The target is a DUF3788 family protein from Enterococcus, or possibly one domain of it.

Target sequence: MWDGFFKVSFHFSEKMREELVTLSLSEGTKEKIKTLQANGNQRKHLSVIFDVDHLEQLADIYQLAEFKKQNG

Starting minibinder sequence: SEEIDIDGDDKALVKFAKNSSRAIKKIAKKIKKSKASPEEIIKFIKFIKLTIELFKFIVDDLNKKGKKELAKEIEKEMKELEKILEELEKLLKQ

All structures and binding effects here were predicted by computation, and none was measured.

The first design made the edit L54F in the binder's second helix. The starting binder had no reliable placement on the target, so L54 had no contacts to assign. Predicted binding was greatly improved, and this became the best design so far. F54 lay against target Y62, A65 and E66, where its broad ring probably covered the helix surface well enough to settle the binder.

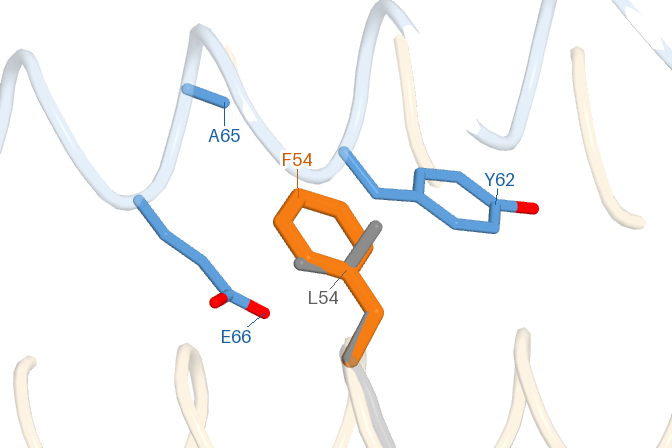
L54F near target Y62, A65 and E66, with the old binder overlaid on the new pose, the old side chain gray, the new one orange and target residues blue. These views use one predicted model apiece and draw its polar contacts as dashes; the discussion ignores those that don't recur across predictions.

One turn away, L50M replaced a leucine that touched target A59 and Y62. The edit was predicted to be harmless but no real help, and it was not kept. Methionine reached the same residues, suggesting that either medium-sized hydrophobic side chain could serve.

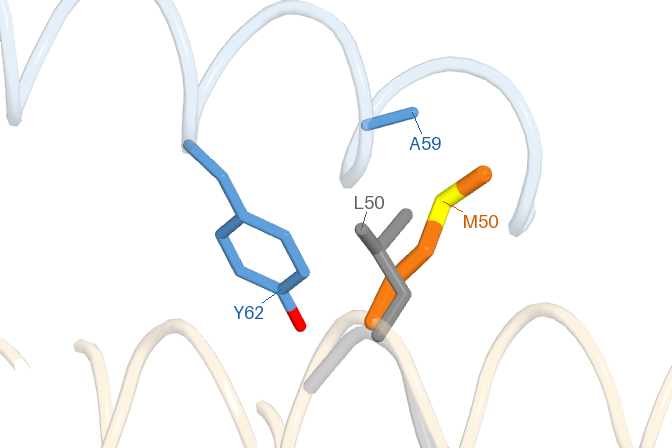
L50M with target A59 and Y62.

E3V/N19Q changed a strand residue resting on target K7 and a first-helix residue resting on target F6. Predicted binding was essentially unchanged, so the L54F design stayed. Both replacements kept those contacts, and binder D5 gained a hydrogen bond to target S9. Side-chain packing may matter more than charge at position 3, though the paired edits could have offset each other.

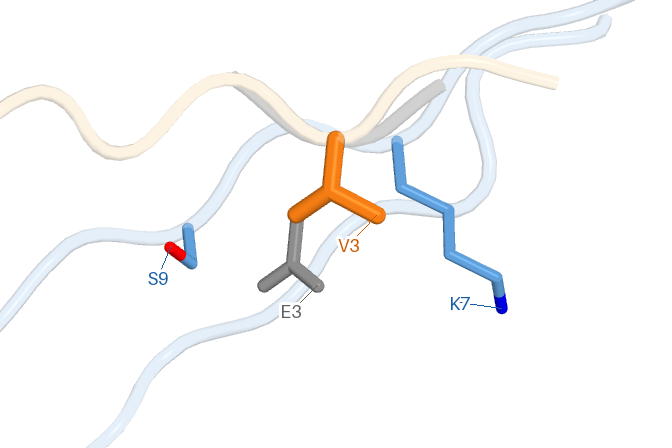
E3V with target K7 and S9.

Next came F47N/L50I, both in the second helix. F47 had contacted target L55 and E56, and L50 had contacted target A59 and Y62. The pair was predicted to improve binding and joined L54F in the best design so far. N47 touched only L55, while I50 kept both of leucine's partners. Binder I24 also reached target L55, and binder D61 reached target K69. Removing the bulky ring may have let the helices seat better, but neither edit was tested alone.

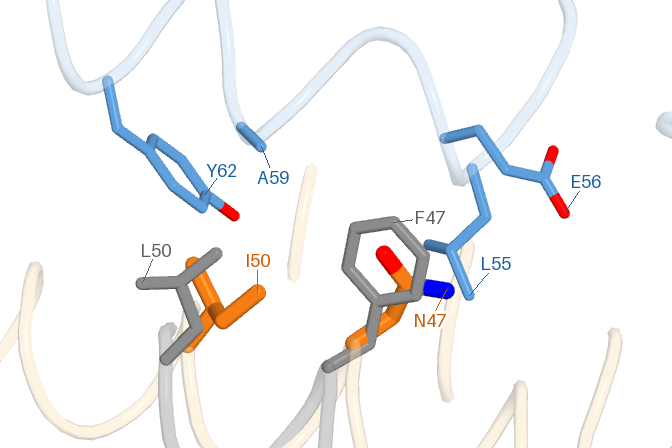
F47N/L50I with target L55, E56, A59 and Y62.

T51S removed a methyl group from a threonine that leaned on target Y62 and hydrogen-bonded to it. Predicted binding improved, and the edit was carried forward. Serine preserved both interactions. Elsewhere, binder K30 met target W2, and binder D5 lost a hydrogen bond to target H11. The smaller side chain perhaps fitted more easily beside the tyrosine while still supplying a hydroxyl.

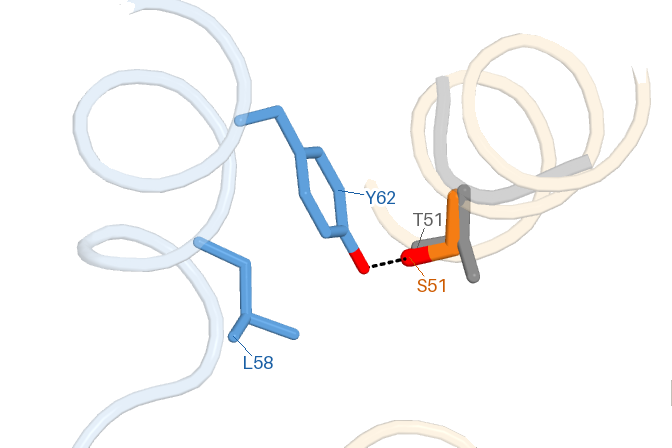
T51S with target L58 and Y62.

I4V shortened a binder strand residue whose side chain touched target F6 and whose backbone hydrogen-bonded to the backbone of target K7 and S9. It was predicted to impair binding severely and was dropped. Valine kept the backbone bonds but no longer reached F6, and binder K30 left target W2. Strand pairing apparently needed the support of isoleucine's extra carbon against the ring.

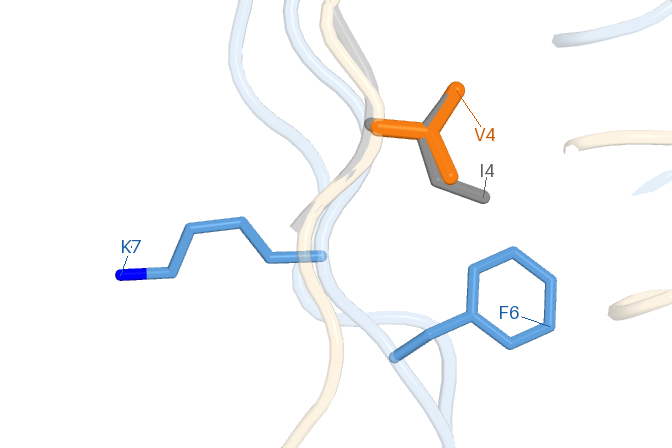
I4V with target F6 and K7.

A23R/F57I altered both helices. A23 had sat against target F5, and F57 against target E66 and K69. Predicted binding fell sharply, and the pair was discarded. The binder shifted, leaving R23 only grazing target W2 and F5, and I57 on target Y62. Binder F16 lost target V8, L58 and I61, which a few new contacts elsewhere did not make up for. Arginine may have been too large for alanine's place, but this design could not separate the two edits.

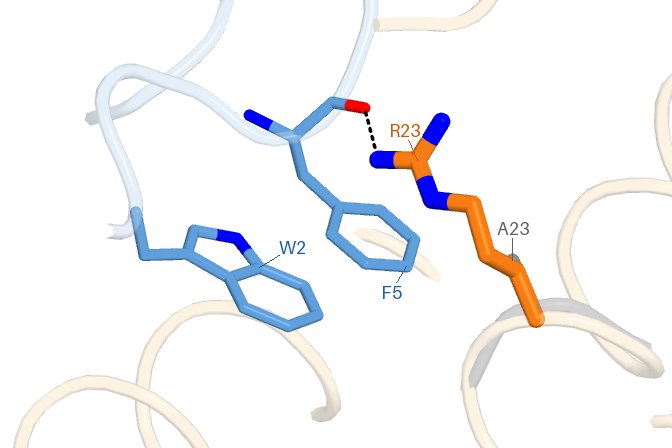
A23R with target W2 and F5, the old binder overlaid on the new pose.

In D5N/K15R, the strand aspartate had only brushed target S9 and H11, and the first-helix lysine had no consistent partner. The combination was predicted to be harmful and was not retained. N5 and binder D7 both formed hydrogen bonds to target H11, R15 found no steady partner, and binder K30 lost target W2. The added hydrogen bonds evidently did not guarantee a better prediction.

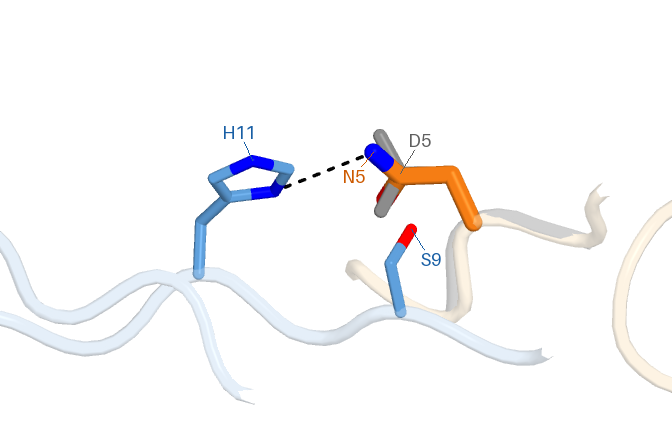
D5N with target S9 and H11.

F57I was then tried alone, again removing the ring that lay on target E66 and K69. Predicted binding was greatly reduced, so F57 stayed. Isoleucine barely reached E66, and binder I50 lost target A59. The ring probably covered the carbon-rich stems of the two charged side chains in a way that a shorter, branched residue could not. This edit was enough to account for the earlier A23R/F57I result, leaving the effect of A23R unknown.

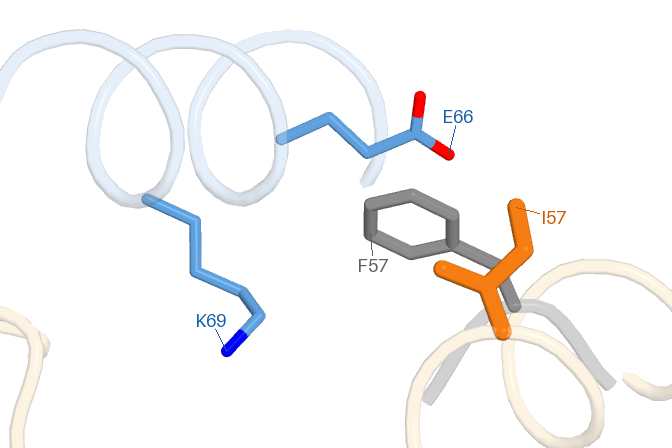
F57I with target E66 and K69.

I4V/D61L combined the edit at the isoleucine touching target F6 with replacement of an aspartate that lay against target K69 and formed a salt bridge with it. The pair was predicted to be very harmful and was set aside. V4 again missed F6, and L61 made no lasting contact. Binder D7 gained contacts with target H11 and K68, and binder K65 was no longer near the like-charged target K69, but these changes brought no rescue. Since I4V was already very damaging alone, the salt bridge's worth remained unclear.

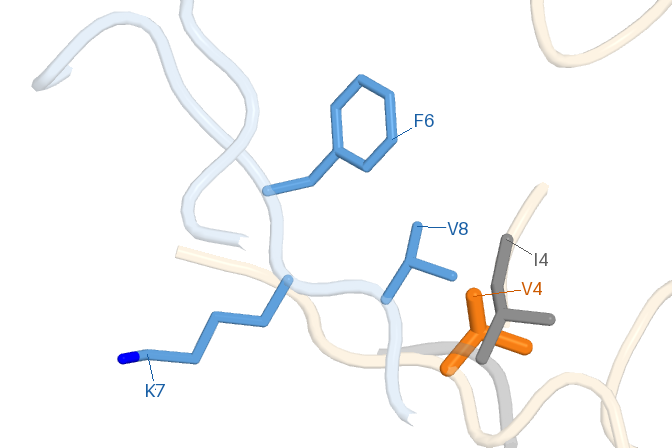
I4V with target F6, K7 and V8.

D5N by itself neutralized the aspartate at the edge of target S9 and H11. It was predicted to impair binding and was not adopted. N5 made only the same faint contacts. Binder E3 gained a hydrogen bond to target S9 and binder D7 bonded to target H11, while binder K30 again lost target W2. K15R was therefore not needed for the earlier decline, although the local contacts did not explain the preference for aspartate.

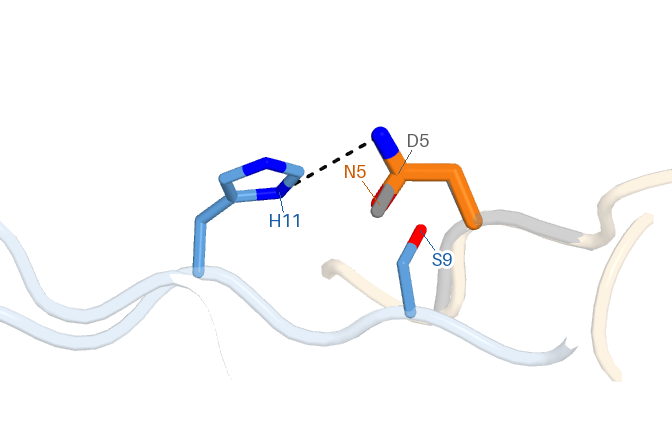
D5N with target S9 and H11.

E3S shortened the strand glutamate that rested on target K7. Predicted binding was reduced, and E3 was kept. Serine hardly reached the lysine. Valine had preserved this contact without an overall penalty in E3V/N19Q, so lost packing seemed a likelier cause than lost charge.

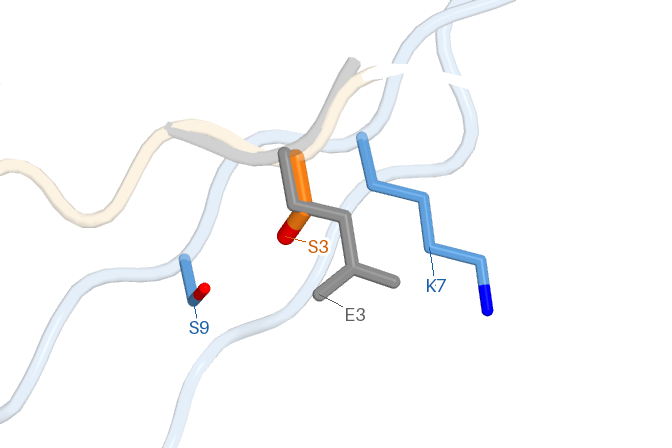
E3S with target K7 and S9.

E3S/S20N changed that same glutamate beside target K7, along with a first-helix serine touching target L58. This design was predicted to impair binding and was passed over. The binder moved, with S3 just skimming target K7 and N20 just skimming target F6. Despite some new contacts elsewhere, binder F16 came away from target V8, L58 and I61. Asparagine may have crowded the site, as E3S alone had caused no such movement, but E3S could account for the decline by itself.

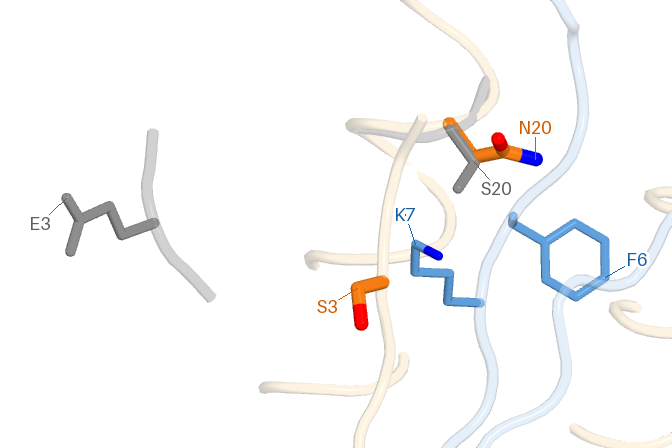
S20N and E3S with target F6 and K7, the old binder overlaid on the new pose.

A23G/F55E edited the alanine against target F5 and a second-helix phenylalanine that only lightly touched target Y62. Predicted binding dropped steeply, and neither edit was kept. G23 lost F5 and scarcely touched target W2, E55 had no steady contact, and binder K30 lost W2. Glycine can destabilize a helix, and a charge in place of a ring could disturb the binder's own packing, so either or both may have been responsible.

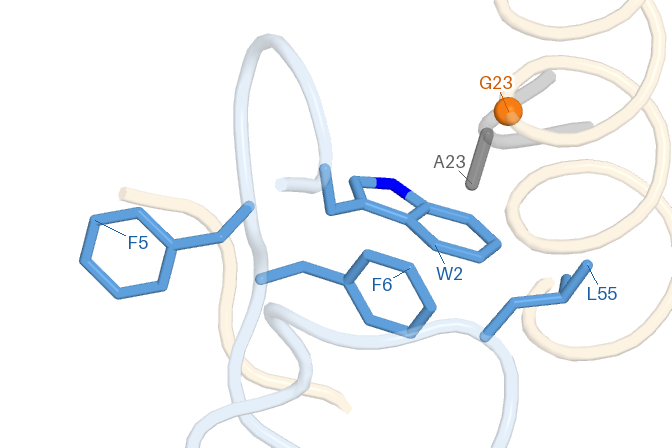
A23G with target W2, F5, F6 and L55.

D60K reversed the charge of a second-helix residue with no regular target contact. The edit was predicted to be harmful and was left out. K60 had no partner either, and binder K30 lost target W2. The contacts gave no clear explanation, though added positive charge in the general region of target K69 might have been unfavorable.

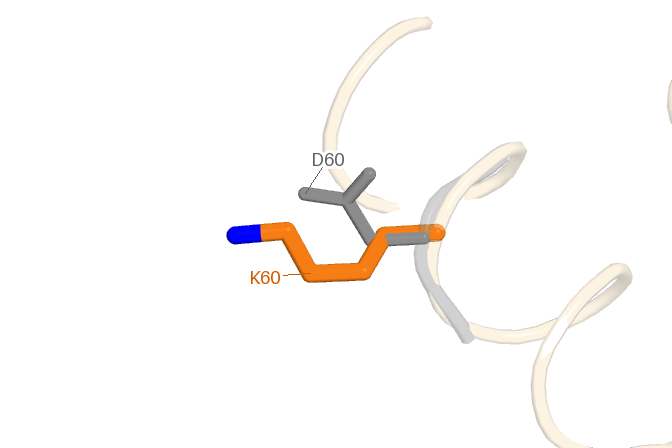
D60K, with no target residue close enough to be drawn.

E40A removed another second-helix acid that lacked a consistent target partner. Predicted binding declined, and the best design so far was retained. A40 made no steady contact, but the salt bridge between binder K43 and target E56 disappeared. E40, about a turn from K43, may have helped to position it.

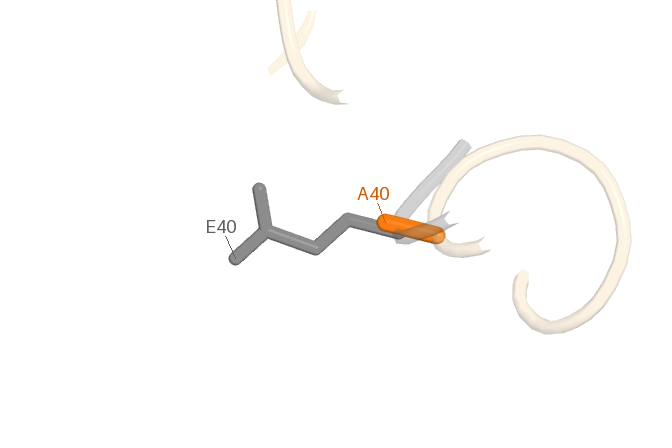
E40A, with no target residue close enough to be drawn.

The best design overall carried F47N/L50I/T51S/L54F. Its predicted binding was far better than the starting binder's, and its interface was modelled with confidence.

Final sequence: SEEIDIDGDDKALVKFAKNSSRAIKKIAKKIKKSKASPEEIIKFIKNIKISIEFFKFIVDDLNKKGKKELAKEIEKEMKELEKILEELEKLLKQ

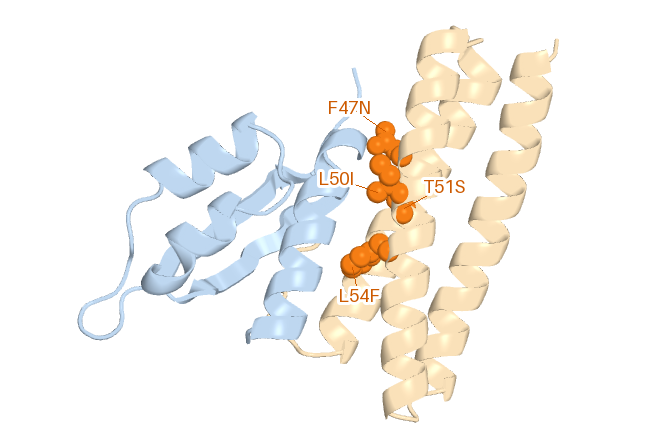
The final complex, with the target pale blue, the binder pale orange and side chains that differ from the start shown as orange spheres.

Against this target, the predictions favor aromatic rings at binder positions 54 and 57, covering target Y62, A65, E66 and K69. Beside them, they favor a small hydroxyl side chain at 51 for target Y62 and a medium hydrophobic one at 50 for target A59 and Y62. N47 with I50 was preferred to the original pair. Along the target's strand, the predictions favor backbone pairing with K7 and S9, supported by isoleucine at binder position 4 reaching target F6 and by enough side chain at 3 to lie on target K7.

The final model also placed binder F16 among target F6, V8, L58, I61 and Y62, binder I27 against target W2, F5 and L55, and small residues at binder positions 20 and 23. Its salt bridges joined binder K43 to target E56 and binder D61 to target K69. None of these binder residues was edited alone, so their individual importance is less certain.

The predictions argue most strongly against shrinking binder I4 or F57. They also disfavor serine at 3 and the edits D5N, E40A and D60K, even though those three acids made little or no direct contact with the target.